Interviewer: The target is a ketosteroid isomerase homolog from Actinomycetes: MTPQQAADRLLAAFAAHDTAGYFACFAGDATFLFHTTPGLLRSRSDYEQLWYGWESDGFRVLSCTSSDQDMRVYGDTAIFTHSVRTIVFSDGAEQTLTERETIVFRHDGDQWLAVHEHLSGDPS

The starting design is a nanobody, numbered sequentially along its chain: QVQLQESGGGLVQAGGSLRLSCATSTHLFEYYSMAWFRQAPGKEREFVAVLHPPDDSTDYANSVKNRFTISRDNAKNTVYLQMNSLKPEDTAVYYCAARGGPYPTTSESGFRNWGQGTQVTVSS

The predicted pose of the binder on its target:
Amino acid sequence: MTPQQAADRLLAAFAAHDTAGYFACFAGDATFLFHTTPGLLRSRSDYEQLWYGWESDGFRVLSCTSSDQDMRVYGDTAIFTHSVRTIVFSDGAEQTLTERETIVFRHDGDQWLAVHEHLSGDPS
Amino acid sequence: QVQLQESGGGLVQAGGSLRLSCATSTHLFEYYSMAWFRQAPGKEREFVAVLHPPDDSTDYANSVKNRFTISRDNAKNTVYLQMNSLKPEDTAVYYCAARGGPYPTTSESGFRNWGQGTQVTVSS
């Protein structure tokens, strides 16, 4: 598997709101820094718990379009950056979001797993 | 799911003060919007106060502005409602509520995590 294939799987699972497939793309010790949450999420399990809570409140990803992709491989580490346009259902309404994202992958056996995600708002 | 447990209700004379507490079971407490609602006998449940991540911004029902203060203690996973200058009209069951979501809003709709409530009775 290539780092680009790992990024493609993660994006496809997220865009389809495939919760099991999405979280399977992350290492258990992955960390997350989202502009909509305070501080650092320190594990996949922490993010999963928030996500399940969001789902129970009606959150759904309706679409996600990635652009301006860049993949840089540094040995067993790969840094993926891209811009995303995401449509979600949250709080009884659709919301359109434009964001920039960095995902760091680590080579793990025959696969690449995400170990960090940084999501920021687009200043446009 | 977030479990919520209210405490601090009771009987108080008009003009008095009371502090309600709501303890949560999650270490992810700081990532949730926390709110208080109340329901008087024979009336629909109404919004009282809300506190939103990541900056802990607040909003209040007009009937309680400048008398009630919502706050939280992330170390104790607890949200508070300080109620001052209490009136007989404040008599109600007070409910703690929590809402997750990656994109905060000002809407009360979608609160799906509720405590069992605590009775506040203000005697004239």

How does it sit?

Designer: It has no reliable placement on the target. All structures here are computed, and effects on binding are judged from those models rather than measured.

Interviewer: Each step alters the template, the best nanobody so far. What about p.Ser109His in CDR3?

Designer: Ser109 has no assignable contacts. The swap is predicted to be harmless but no help. The placement remains uncertain, and the template stays.

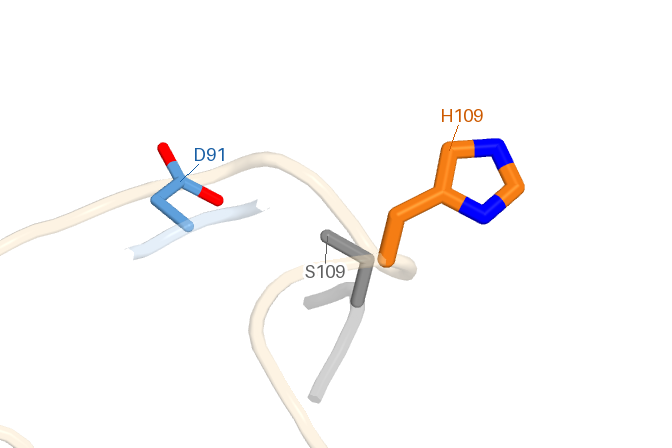
p.Ser109His with target Asp91, the old side chain gray, the new one orange and target residues blue. Each close-up shows one of several predicted models, with close polar atoms joined by dashes; the text follows the consensus of the predictions, so the two can differ.

Interviewer: And p.Pro54Phe in CDR2, with p.Arg99Leu, p.Gly101Phe and p.Arg112Asn in CDR3?

Designer: Their original contacts are also unknown. The set underperforms in silico, with no dependable pose to explain why.

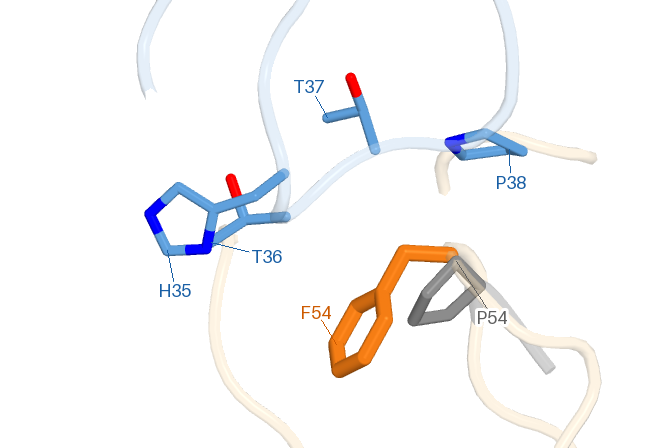
p.Pro54Phe with target His35, Thr36, Thr37 and Pro38.

Interviewer: What of p.Leu28Val in CDR1 with p.Gly110Asp in CDR3?

Designer: Neither old residue has known partners. The pair is expected to hurt, though the unsettled placement offers no reason.

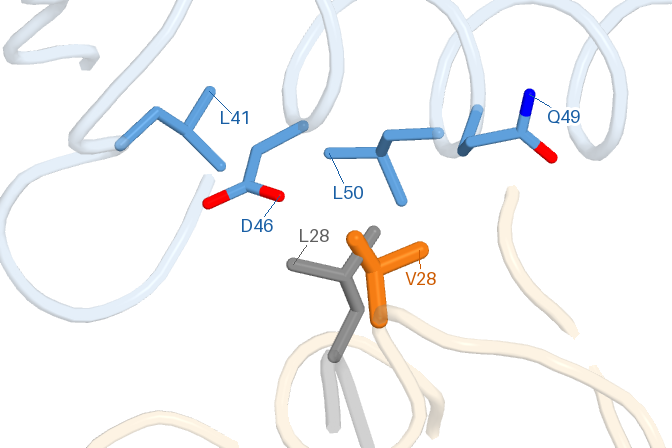
p.Leu28Val with target Asp46, Gln49 and Leu50.

Interviewer: And p.Arg99Lys alone?

Designer: Arg99 has no trustworthy contacts. This swap is predicted to strengthen binding and enters the template. A definite pose emerges, with Lys99 forming a salt bridge to target Asp91. Both side chains are positive, so lysine's smaller head may simply fit better beside that target loop.

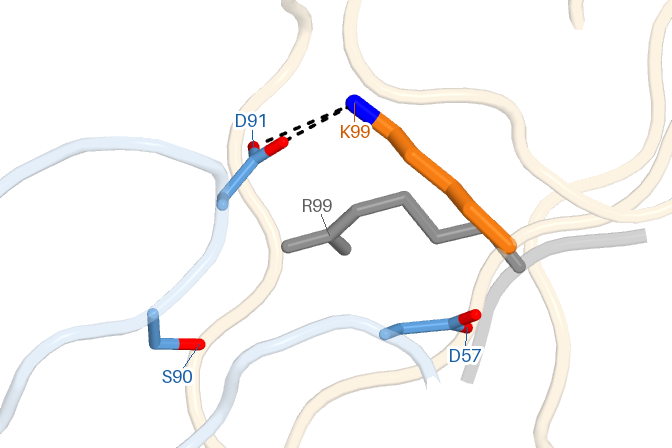
p.Arg99Lys with target Asp57, Ser90 and Asp91.

Interviewer: How about p.Tyr31Arg in CDR1 with p.Ser109Gly?

Designer: Tyr31 rests against target Thr37, Pro38, Leu41 and Leu50, while Ser109 grazes target Asp91. The pair is predicted to be very harmful, and the pose becomes uncertain. That largely nonpolar patch probably suits a ring better than a charge, although neither swap is isolated.

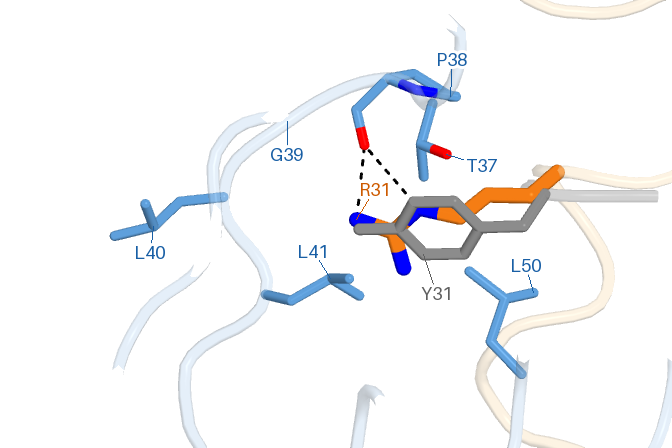
p.Tyr31Arg with target Thr37, Pro38, Leu41 and Leu50.

Interviewer: What about p.Glu30Arg, p.Lys99Arg, p.Gly100Leu and p.Tyr103Gly together?

Designer: Glu30 touches target Pro38, Lys99 pairs with target Asp91, and Gly100 has a backbone hydrogen bond to target Asp57. Tyr103 lies against target Thr36, Val88, Leu97 and Glu99, with a hydrogen bond to that glutamate and a backbone one to target Gln95. This step is expected to hurt badly, leaving no reliable pose. Removing so well connected a tyrosine is a plausible cause, but any of the swaps could contribute.

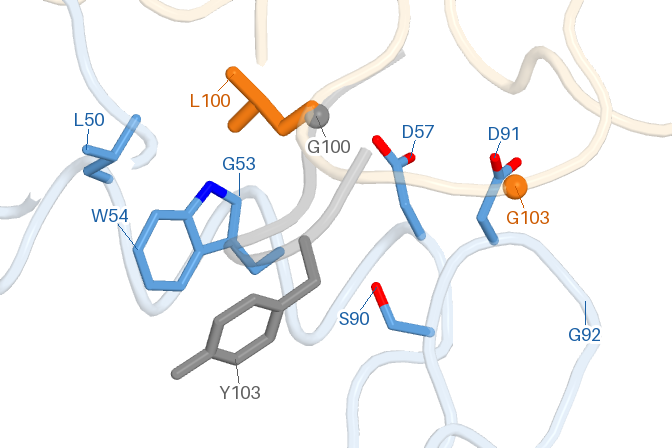
p.Tyr103Gly and p.Gly100Leu laid onto the template's pose, with target Gly53, Trp54, Asp57 and Asp91.

Interviewer: And p.Leu28Gln, p.Tyr31Thr, p.Pro54Val and p.Gly100Asn?

Designer: Leu28 meets the target helix at Asp46, Gln49 and Leu50, and Tyr31 covers its nonpolar patch. Pro54 sits along target Thr36 to Pro38, and Gly100 bonds to target Asp57. The combination is predicted to weaken binding.

Gln28 and Thr31 hold no lasting contacts, Val54 shifts toward target His35, and Asn100 keeps the backbone bond while reaching target Gly53. The binder also loses Glu30's contact and Tyr103's hydrogen bonds. Reduced CDR1 packing may loosen the wider interface.

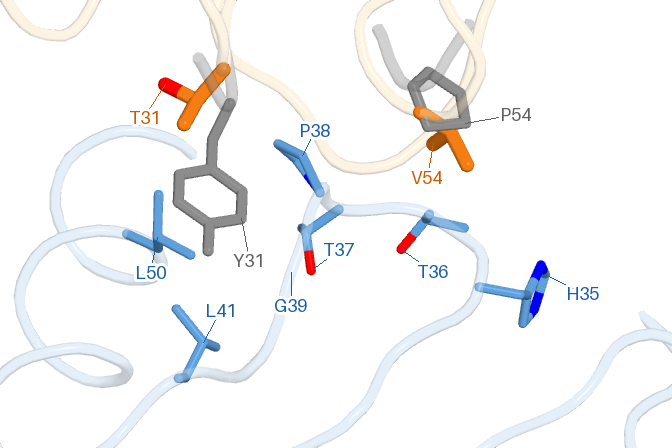
p.Pro54Val and p.Tyr31Thr with target His35 to Pro38, Leu41 and Leu50.

Interviewer: What does p.Glu30Leu do?

Designer: Glu30 leans on target Pro38. The swap is predicted to be harmless, and the template stays. Leucine makes the same contact, suggesting that charge matters little here, and binder Lys99 gains packing against target Asp91.

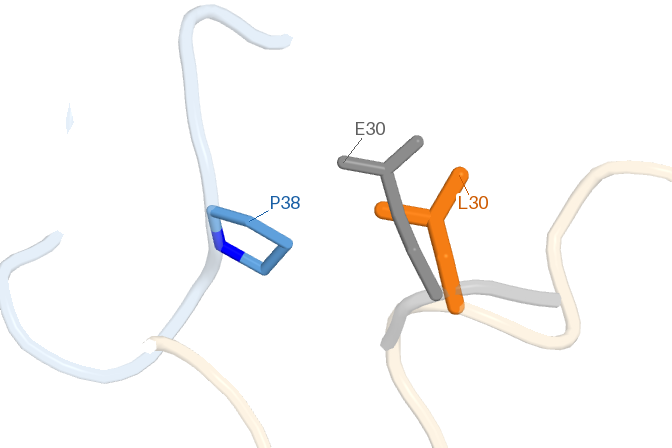
p.Glu30Leu with target Pro38.

Interviewer: And p.Glu30Asn with p.Tyr103Arg?

Designer: Glu30 touches target Pro38, while Tyr103 spans target Thr36 and the strand residues around Leu97. This variant heavily underperforms in silico and has no clear placement. Since position 30 tolerates leucine, suspicion falls on losing the tyrosine. Arginine might seem a match for target Glu99, but probably cannot replace the ring's packing.

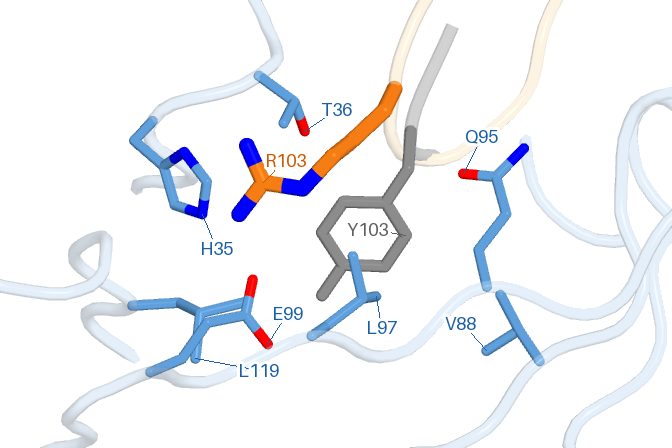
p.Tyr103Arg with target Thr36, Val88, Leu97 and Glu99.

Interviewer: What about p.Pro102Arg?

Designer: Pro102 nestles against target Trp54 and Phe59, with a backbone hydrogen bond to target Thr36. The swap is expected to make little difference and is not kept. Arginine preserves those contacts, perhaps laying its hydrocarbon stem along the rings. Its added hydrogen bond to target Tyr47 brings no evident benefit.

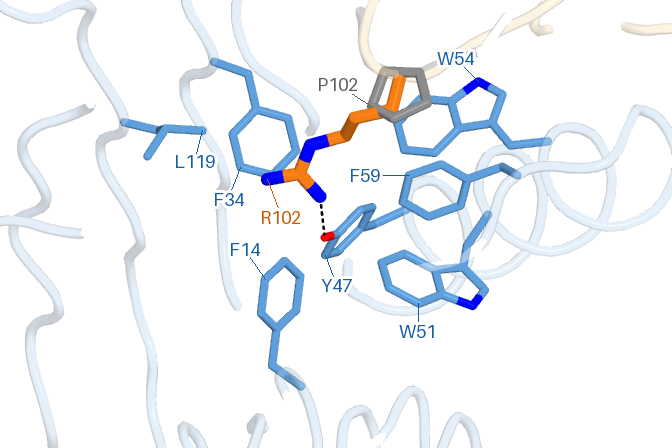
p.Pro102Arg with target Tyr47, Trp54 and Phe59.

Interviewer: And p.Pro54Ala with p.Tyr103Arg?

Designer: Pro54 lines target Thr36 to Pro38, and Tyr103 reaches the target strands. The pair is predicted to weaken binding greatly, and the pose is unresolved. Every variant replacing Tyr103 fares this way, which implicates it, though other swaps always come along.

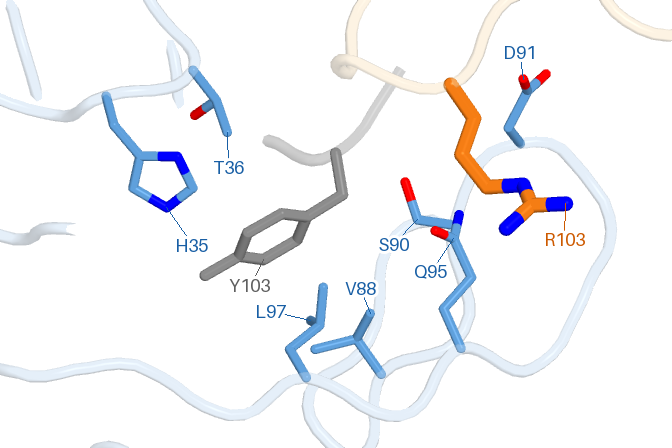
p.Tyr103Arg laid onto the template's pose, with target Thr36, Val88, Gln95 and Leu97.

Interviewer: How about p.Ser33Ala, p.Ser57Arg, p.Thr106Lys and p.Ser107Leu?

Designer: Ser107 brushes target Asp91, and the others have no consistent partner. The set is predicted to be helpful, and all four enter the template.

Only Lys106 engages, through a backbone hydrogen bond to target Asp91. Meanwhile, binder Pro102 loses its bond to target Thr36, and binder Thr105 its packing against target Asp91. Added positive charge may suit this acidic site, or CDR3 may settle differently, but the contacts do not fully explain the gain.

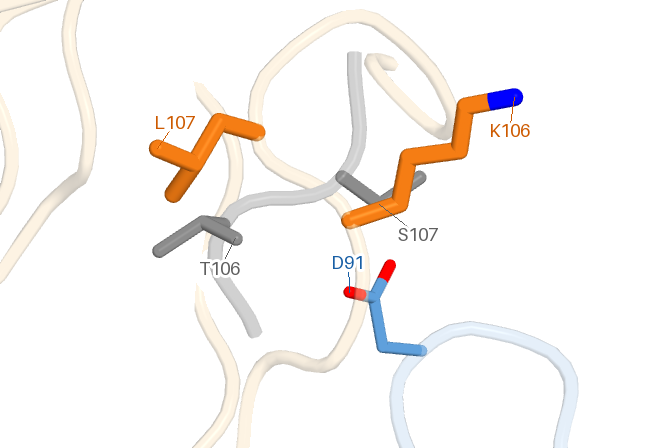
p.Thr106Lys and p.Ser107Leu with target Asp91.

Interviewer: What of p.Pro102Met with p.Asn113Arg?

Designer: Pro102 contacts target Trp54 and Phe59, and Asn113 only skims target Asp57. The step is predicted to be neutral, so the template stays.

Met102 keeps the aromatic contacts and restores the backbone bond to target Thr36. Arg113 forms a salt bridge with target Asp57 and hydrogen bonds to target Ser56 and the Gly53 backbone. Binder Tyr103 adds a backbone bond to target Ser90. The cost of ordering flexible side chains and shedding water may cancel these additions.

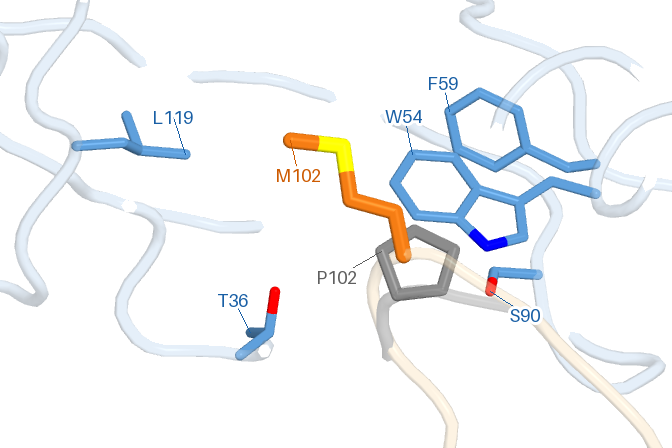
p.Pro102Met with target Thr36, Trp54 and Phe59.

Interviewer: And p.Gly100Leu with p.Pro104Ser?

Designer: Gly100 offers just its backbone bond to target Asp57, and Pro104 scarcely reaches target Asp91. This pair outperforms the template in silico by a wide margin and is carried forward.

Leu100 keeps the bond and presses against target Gly53 and Asp57. Ser104 hydrogen bonds to target Asp91, while binder Leu28 loses contact with target Asp46. Leucine probably fills space beside the helix, and serine gives the carboxylate a donor, but their shares cannot be separated. The earlier setback involving Leu100 may therefore reflect its companion swaps.

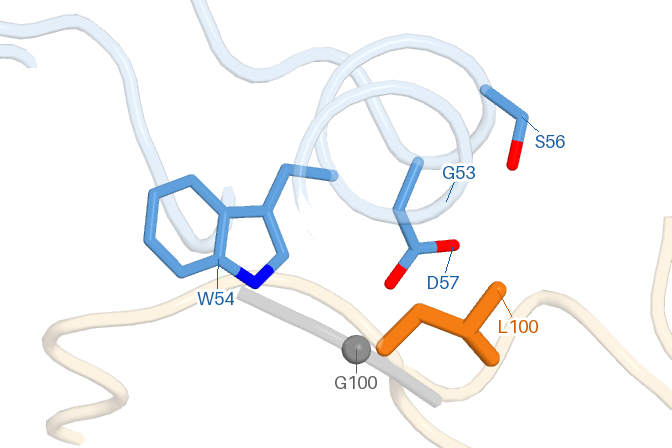
p.Gly100Leu with target Gly53, Trp54, Ser56 and Asp57.

Interviewer: What about p.Pro54Ser with p.Lys99Arg?

Designer: Pro54 covers target Thr36 to Pro38, and Lys99 both touches and pairs with target Asp91. Together the swaps are expected to hurt severely.

Ser54 drifts out of steady contact, although Arg99 retains the salt bridge. Binder Tyr103 loses its hydrogen bond to target Glu99, and binder Thr105 its backbone bond to target Asp91. Lost proline packing, a bulkier arginine disturbing CDR3, or both could be responsible.

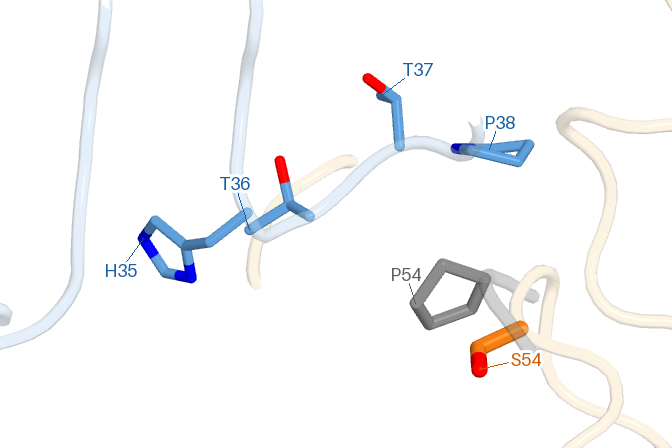
p.Pro54Ser with target His35, Thr36, Thr37 and Pro38.

Interviewer: Which design comes out best?

Designer: The one carrying p.Ser33Ala, p.Ser57Arg, p.Arg99Lys, p.Gly100Leu, p.Pro104Ser, p.Thr106Lys and p.Ser107Leu. It far outperforms the start in silico, with a confidently modelled interface. Its sequence is: QVQLQESGGGLVQAGGSLRLSCATSTHLFEYYAMAWFRQAPGKEREFVAVLHPPDDRTDYANSVKNRFTISRDNAKNTVYLQMNSLKPEDTAVYYCAAKLGPYSTKLESGFRNWGQGTQVTVSS

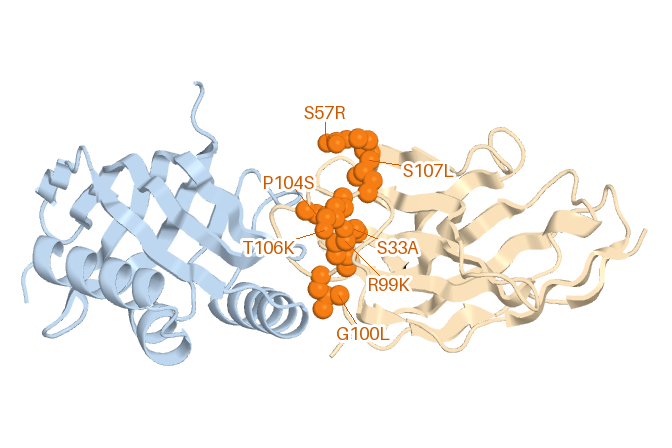
The whole final complex, target pale blue and binder pale orange, with side chains that differ from the start as orange spheres.

Interviewer: So what does this target want from a binder?

Designer: The predictions favor a CDR3 that engages two target aspartates. Binder Lys99, Ser104, Thr105 and Lys106 surround target Asp91 with positive charge and hydrogen bonds, while binder Leu100, Gly101, Arg112 and Asn113 meet target Asp57. Only lysine at 99 shows its benefit in isolation.

They also favor nonpolar packing from the binder: tyrosines at 31 and 103, proline at 54, and leucines at 28 and 100. Binder positions 30 and 102 tolerate alternatives that preserve their packing. They argue against combinations that trade the tyrosines for small or charged residues, replace Pro54 or return arginine to 99, and against assuming that extra polar contacts mean a better design.